# A nanobody against a predicted PolB-like 3'-5' exonuclease domain

Target, a predicted 3'-5' exonuclease PolB-like domain-containing protein from the Bacteroidota/Chlorobiota group: MELSDGSTVHYSSETTMLINFWKLLEQNRSLTLVSFNGRNFHAPWLMLRSAVLGIRPSRNLMEGTKFNYPNHIDLLDKLTFYQPSQQGATRRFNFDFYTKAFGIVSPKQAGVDGSMVGVLFSEGRLEDIAAYCLRDVAATWQLYEVWERLLR

Starting nanobody: QVQLQESGGGLVQAGSSLRLACAATGSISDPVKYGWYRQAPGKQRGMVAIIKLDGRKRYADSVKGRFTISRDNAKNTVYLQMNSLKPEDTATYYCHARTAAGGFFLLLVNKYWGQGTQVTVSS

The predicted pose of the binder on its target:
Amino acid sequence: MELSDGSTVHYSSETTMLINFWKLLEQNRSLTLVSFNGRNFHAPWLMLRSAVLGIRPSRNLMEGTKFNYPNHIDLLDKLTFYQPSQQGATRRFNFDFYTKAFGIVSPKQAGVDGSMVGVLFSEGRLEDIAAYCLRDVAATWQLYEVWERLLR
Amino acid sequence: QVQLQESGGGLVQAGSSLRLACAATGSISDPVKYGWYRQAPGKQRGMVAIIKLDGRKRYADSVKGRFTISRDNAKNTVYLQMNSLKPEDTATYYCHARTAAGGFFLLLVNKYWGQGTQVTVSS
């Protein structure tokens, strides 16, 4: 998968990584995607970027409606009870807010955040991008476990 | 796809010991969490013990001090050592595993259950 071991794994082209991602989803139809706000960015980006590169997605990650969608748990939707504000609530109820509220180490605490990814890529700092992605996924896992145990 | 197969159940007298095993086959990646759960007739399935990849363990209050969960990563097997068994420990015992992987800032989660093994403790 992308960034599974950025220090020892082949730095595959974006095309190769996307093909392998869609193969994984095709081979594991029971997989549940978990994200924080991924339906607003990561999921549609994966669909559209794959199409730009001539790769057919094996699953419609945007299937369903805003309030009723299968095979994906978007924690922003769950933790805001489907009431995120475009202008106010997003500033207050972001990933950093929820991770801190539940005592989870935020991906941003290492001094790198998602806004820096483009700069880090242009500087060839792929290991910093991989480290950030791993922290993001680890924090998402912990937040998912809290939601599943206490709020589902 | 991962399949879980429990073994080691049976009929024993109170005060006896049993060791349950759960073998995982069809590996994709190491599960991030294994658990033993149990369900007596007419009851809801409840957590007995959990072990995480980092070795941290958690037990239900009713079994703490009597049961021990452990894992052998080389064999993809998790164990439940059950000592000082009581009639109230009578249940079907289920192995549970959860896998998680990251990709493109998404978490990919799978959950697996075994078919169960019966433990019956007579007084």
């Amino acid at each position: 998968m992308e960034l599974s071991d950025g220090s020892t794994v082949h730095y595959s082209s974006e095309t190769t990584m996307l093909i392998n991602f869609w193969k994984l989803l095709e081979q594991n139809r029971s997989l549940t995607l978990v994200s924080f706000n991924g339906r607003n960015f990561h999921a549609p980006w994966l669909m559209l970027r794959s199409a730009v590169l001539g790769i057919r997605p094996s699953r419609n990650l945007m299937e369903g409606t805003k309030f009723n969608y299968p095979n994906h748990i978007d924690l922003l939707d769950k933790l805001t009870f489907y009431q995120p504000s475009q202008q106010g609530a997003t500033r207050r109820f972001n990933f950093d807010f929820y991770t801190k509220a539940f005592g989870i180490v935020s991906p941003k605490q290492a001094g790198v955040d998602g806004s820096m990814v483009g700069v880090l890529f242009s500087e060839g700092r792929l290991e910093d991008i991989a480290a950030y992605c791993l922290r993001d996924v680890a924090a998402t896992w912990q937040l998912y476990e809290v939601w599943e145990r206490l709020l589902r | 796809q991962v399949q879980l197969q429990e073994s080691g159940g049976g009929l024993v007298q109170a005060g006896s010991s049993l060791r349950l095993a759960c073998a995982a086959t069809g590996s994709i990646s190491d599960p991030v969490k294994y658990g033993w759960y149990r369900q007596a007739p007419g009851k809801q399935r409840g957590m007995v013990a959990i072990i995480k990849l980092d070795g941290r363990k958690r037990y239900a209050d009713s079994v703490k001090g009597r049961f021990t969960i452990s894992r052998d990563n080389a064999k993809n097997t998790v164990y439940l050592q059950m000592n000082s068994l009581k009639p109230e420990d009578t249940a079907t015992y289920y192995c549970h595993a959860r896998t998680a992987a990251g990709g493109f800032f998404l978490l990919l989660v799978n959950k697996y259950w075994g078919q169960g093994t019966q433990v019956t403790v007579s007084s």

The binder's CDR3 loop pairs backbone to backbone with target Thr32 and Val34. Around this strand lie hydrophobic target residues, including Phe21 and Trp141, and an acidic edge at target Glu145 and Glu148.

Numbering is sequential along each chain, with no antibody scheme, and residues are the binder's unless marked as the target's. All structures and outcomes are computed rather than measured. Each variant is made from the baseline, the best design so far.

## CDR3 along the target strand

Problem: Would p.Gly102Ala, p.Phe104Gly, p.Leu107Ile and p.Asn110Gln hurt the binder's grip?

Solution: No, predicted binding holds about steady, and the baseline stays. Removing Phe104's ring sacrifices packing around target Met17 and Phe21. Ala102 and Ile107 settle against target Val137, and Gln110 hydrogen-bonds to target Leu31's backbone, perhaps compensating.

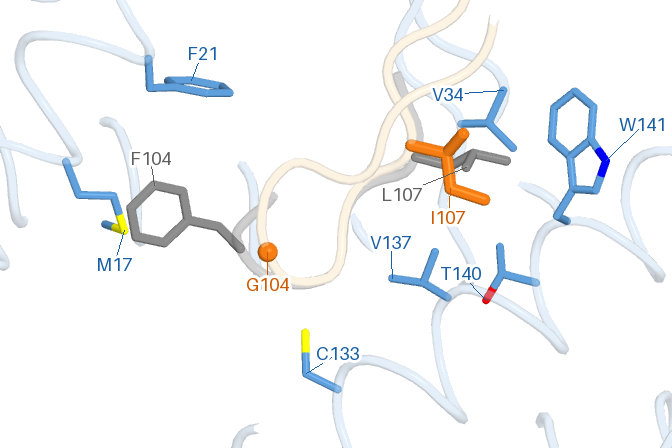
Swaps p.Leu107Ile and p.Phe104Gly near target Phe21 and Val34, with old side chains gray, new ones orange and target residues blue. In every panel, a dashed line is a polar contact in that particular model; the text counts only contacts that most of the models share.

Problem: Could p.Arg98Leu with p.Val109Tyr boost affinity?

Solution: No, predicted binding falls. Both original residues touch target Trp141, and leucine cannot reproduce Arg98's salt bridge to target Glu148. The variant cannot be placed reliably, so the cause remains uncertain.

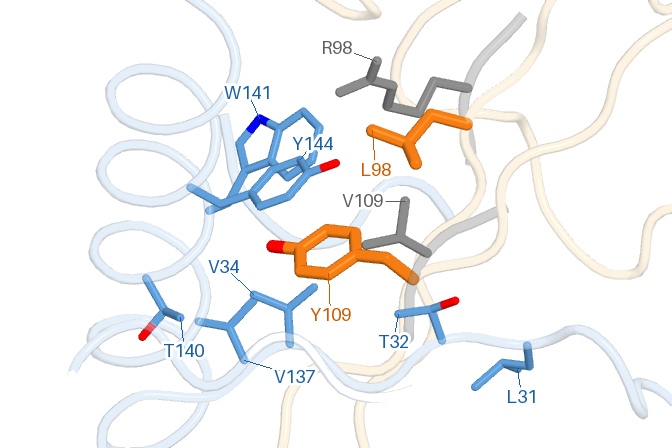
Swaps p.Val109Tyr and p.Arg98Leu near target Trp141 and Tyr144.

Problem: Briefly, what is the expected effect of p.Leu106His with p.Asn110Asp?

Solution: They are expected to diminish binding. Leu106 rests against target His42 and Leu46, and Asn110 against target Leu31. Added polarity and charge may suit these leucines poorly, though no dependable structure shows this.

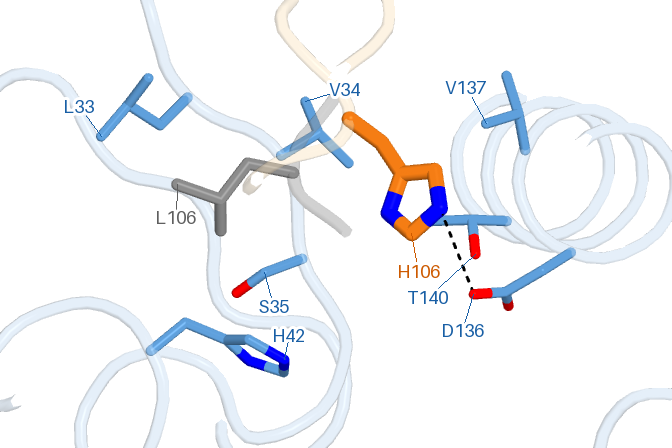
Swap p.Leu106His near target Leu33 and His42.

Problem: How does the variant with p.Gly102Tyr, p.Leu107Thr, p.Val109Gln and p.Asn110Phe fare against the baseline?

Solution: It is predicted to fare worse. Its placement is uncertain, but Leu107 and Val109 originally cover target Val34 and Trp141, a greasy surface that threonine and glutamine may match less well.

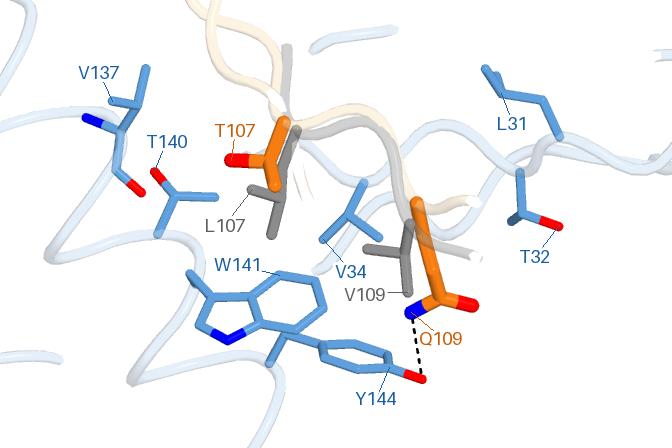
Swaps p.Val109Gln and p.Leu107Thr near target Val34 and Trp141.

## The CDR3 tip and the acidic edge

Problem: True or false: p.Gly103Phe with p.Lys111Asp would outperform the baseline.

Solution: True, as modelled, and both swaps carry forward. Where glycine only grazes target Phe21, Phe103 nestles among target Met17, Phe21 and Leu46, partly replacing Phe104. Losing Lys111 removes a salt bridge to target Glu148 but also a like-charge encounter with target Arg152; Asp111 makes no lasting contact. Either swap could contribute.

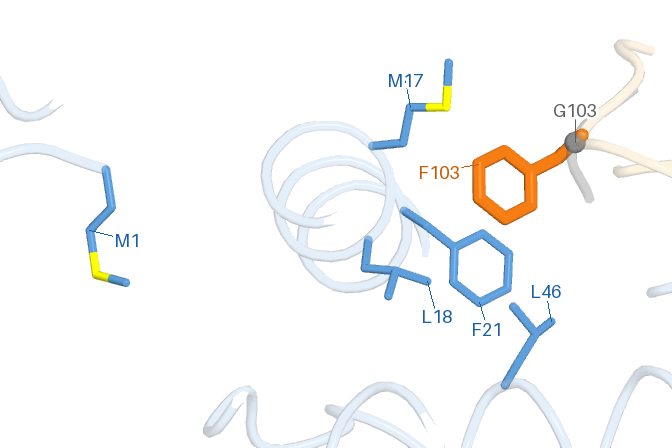
Swap p.Gly103Phe near target Met17, Phe21 and Leu46.

Problem: Would the binder bind better or worse after p.Lys52Asp, p.Phe104Trp, p.Phe105Leu and p.Leu106Arg?

Solution: Far worse, by prediction. Aspartate cannot keep Lys52's salt bridge to target Glu145, and arginine brings charge where Leu106 meets target His42. Phe104 and Phe105 also provide packing, and without a trustworthy structure no single cause emerges.

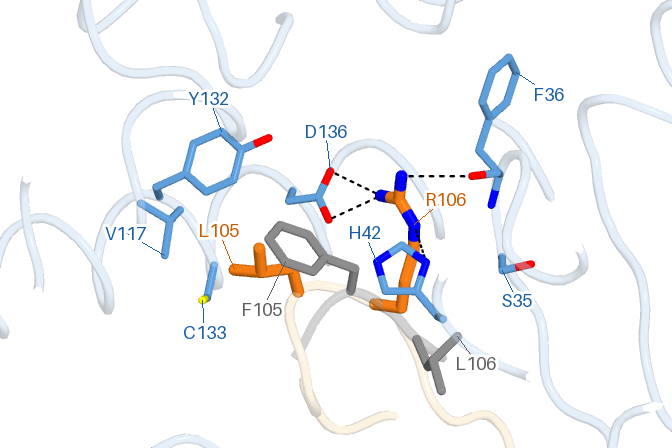
Swaps p.Phe105Leu and p.Leu106Arg near target His42 and Tyr132.

Problem: Would p.Phe105Gly with p.Leu107Ile loosen the binder's hold?

Solution: No, predicted binding improves, and both swaps join the baseline. Gly105 gives up the ring's packing against target His42, Tyr132, Cys133 and Asp136, while Ile107 keeps leucine's partners and backbone bond. The contacts leave the gain largely unexplained; glycine may relax the loop, or branched isoleucine may favor strand geometry.

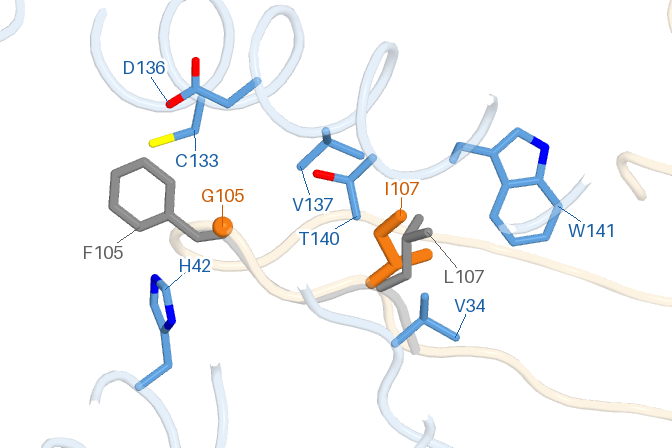
Swaps p.Leu107Ile and p.Phe105Gly near target Val34 and His42.

Problem: Could p.Lys33Glu, p.Arg58Tyr, p.Val109Lys and p.Asn110Gln boost affinity?

Solution: Yes, predicted binding rises, and all four carry forward. Tyr58 meets target Arg149, whereas arginine has no stable partner. Lys109 keeps the backbone pairing and reaches target Tyr144, Gln110 hydrogen-bonds to target Asn28, and Arg56 gains a salt bridge to target Glu145. Together these may outweigh Glu33 trading a salt bridge for repulsion at the acidic edge.

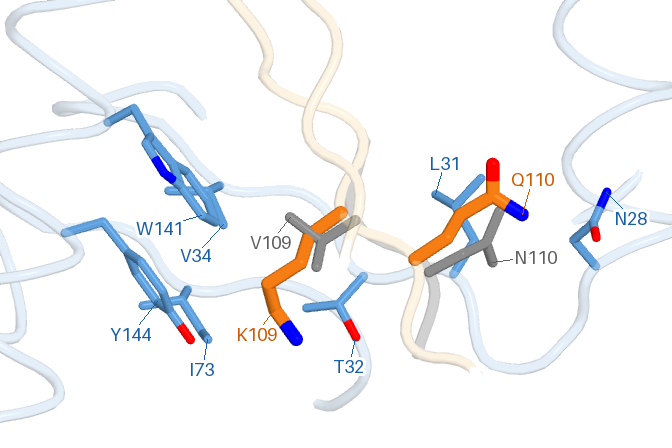
Swaps p.Val109Lys and p.Asn110Gln near target Asn28 and Tyr144.

## CDR3 against the flanking helices

Problem: In short, what is the expected effect of p.Gly102Ala with p.Phe104Gly?

Solution: Little change is expected, and the baseline stays. Phe104's contacts with target Met17, Leu126 and Ala130 vanish, while Ala102 gains target Val137 and Phe103 gains target Leu46, possibly an even trade.

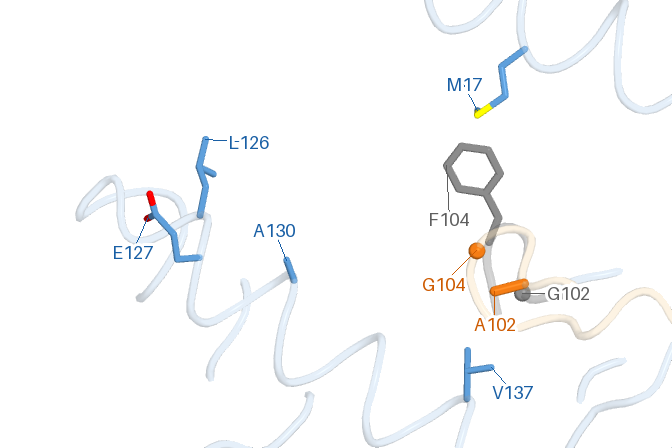
Swaps p.Phe104Gly and p.Gly102Ala near target Met17 and Val137.

Problem: How does p.Arg98Ile with p.Leu108His fare against the baseline?

Solution: It fares far worse in the prediction. Ile98 still touches target Trp141 but loses the salt bridge to target Glu148. His108 keeps leucine's neighbors, target Phe21 and Leu31, where burying a polar ring may be costly.

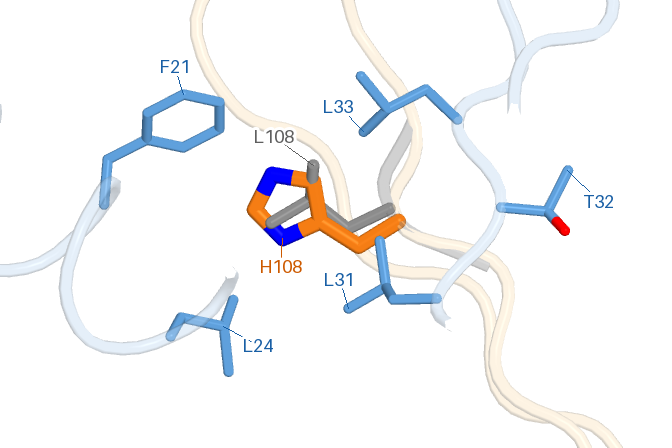
Swap p.Leu108His near target Phe21, Leu24 and Leu31.

Problem: True or false: p.Gly102Trp with p.Lys109Tyr would outperform the baseline.

Solution: False, it is predicted to underperform. Trp102 adds packing against target Cys133 and Val137, and Tyr109 adds a hydrogen bond to target Tyr144. However, Ala100 leaves target Trp141 and Phe104 leaves target Met17 and Leu126, suggesting that the bulk displaces the loop.

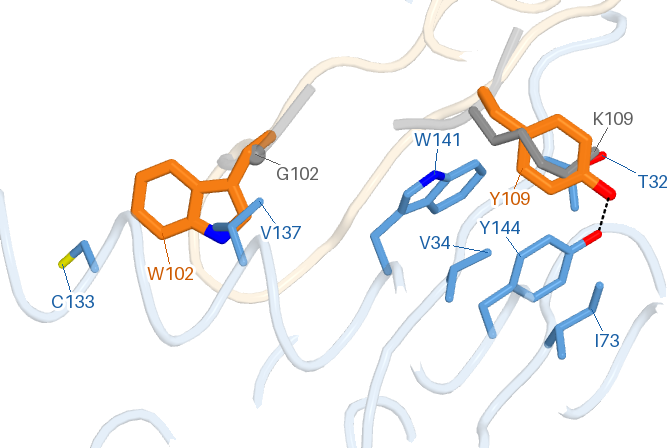
Swaps p.Lys109Tyr and p.Gly102Trp near target Val137 and Tyr144.

Problem: Would binding be better or worse after p.Phe103Tyr and p.Phe104Leu?

Solution: Neither; predicted binding is similar, so the baseline stays. Tyr103 retains target Phe21 and hydrogen-bonds to target Met17's backbone. Leu104 exchanges target Leu126 and Ala130 for target Leu18, Phe21 and Leu46, plausibly preserving hydrophobic coverage.

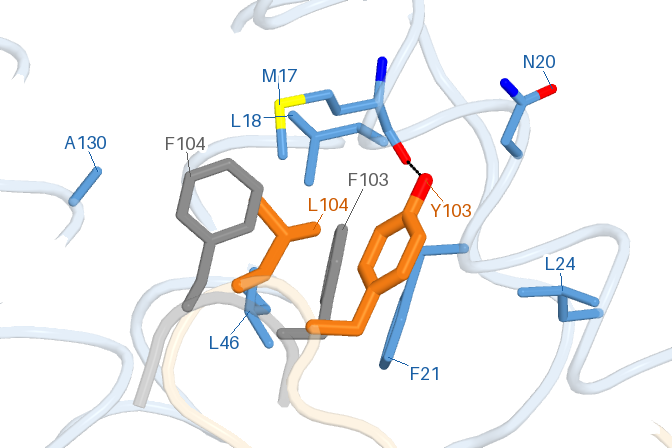
Swaps p.Phe104Leu and p.Phe103Tyr near target Met17 and Phe21.

Problem: Would p.Arg98Trp, p.Phe104Lys, p.Leu106Glu and p.Lys109Leu hurt the binder's grip?

Solution: Yes, predicted binding weakens sharply. Trp98 forfeits the salt bridge to target Glu148, though Leu109 preserves the backbone pairing. Lys104 brings charge against target Trp45 and Leu46, and Glu106 against target Leu33, perhaps costing more than their new hydrogen bonds repay.

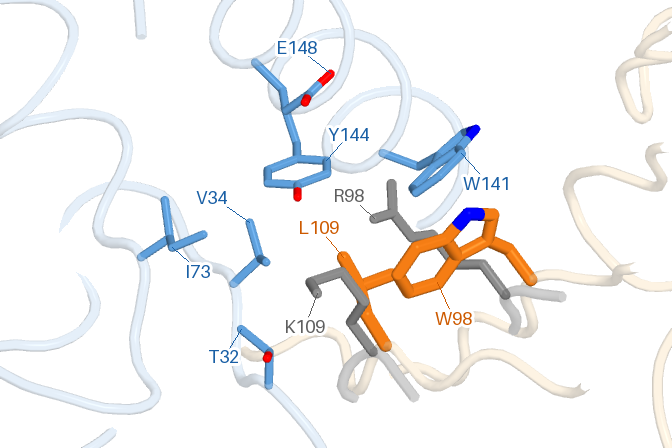
Swaps p.Lys109Leu and p.Arg98Trp near target Trp141 and Glu148.

Problem: Could p.Arg98Tyr, p.Gly102Glu, p.Phe104Trp and p.Leu106Ile boost affinity?

Solution: No, computed binding declines. Ile106 keeps leucine's partners, and Trp104 spreads across target Met17, Trp45 and Leu46. The cost may lie in Tyr98 losing the salt bridge, or in Glu102 setting charge against target Val137.

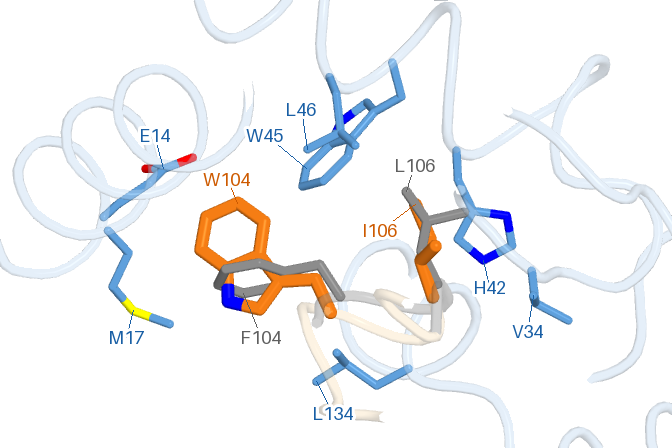
Swaps p.Phe104Trp and p.Leu106Ile near target Met17, His42 and Trp45.

Problem: What is the expected effect of p.Gly102Ala, p.Phe104Gly, p.Leu108Phe and p.Lys109Ile?

Solution: They are expected to diminish binding greatly. The first two swaps alone tie with this baseline, pointing to the other two or the combination. Phe108 adds target Leu24 and Leu33 but may crowd the pocket, while Ile109 keeps its backbone bond to target Thr32 but loses the packing there.

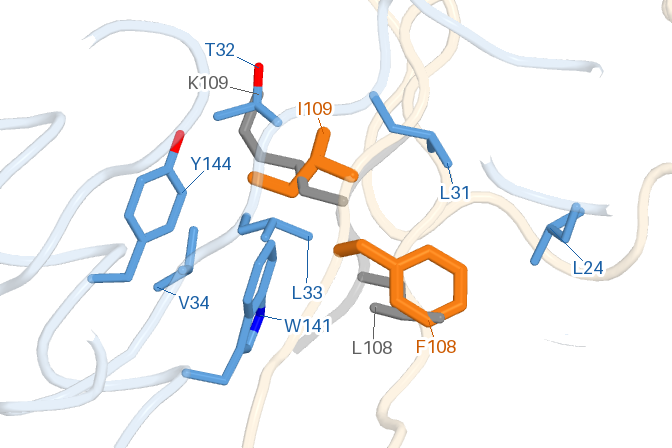
Swaps p.Lys109Ile and p.Leu108Phe near target Leu31 and Thr32.

## The whole interface

The best design carries p.Lys33Glu, p.Arg58Tyr, p.Gly103Phe, p.Phe105Gly, p.Leu107Ile, p.Val109Lys, p.Asn110Gln and p.Lys111Asp. It is predicted to bind far better than the start, with moderate confidence in its interface.

Final nanobody: QVQLQESGGGLVQAGSSLRLACAATGSISDPVEYGWYRQAPGKQRGMVAIIKLDGRKYYADSVKGRFTISRDNAKNTVYLQMNSLKPEDTATYYCHARTAAGFFGLILKQDYWGQGTQVTVSS

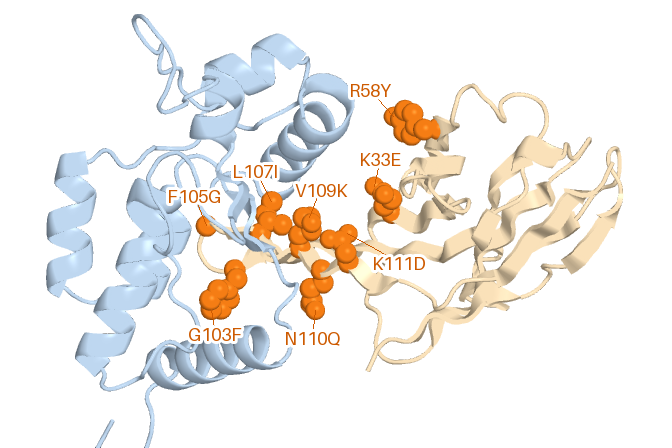
The final complex, with the target pale blue, the binder pale orange and changed side chains as orange spheres.

The predictions favor a CDR3 that pairs with target Val34 and Thr32 through positions 107 and 109. Aliphatic side chains suit 106 to 108, and lysine's long chain fits at 109. They also favor an aromatic ring at 103 against target Phe21, and Arg98 spanning target Trp141 and Glu148. Lys52 and Arg56 complement target Glu145, while Tyr58 and Gln110 add peripheral contacts. Position 105 needs no ring, and 104 can accept smaller residues.

The predictions discourage replacing Arg98 or Leu108, putting polar or charged residues at 106, and adding bulk at 102. Because every variant combines swaps, these preferences remain inferences.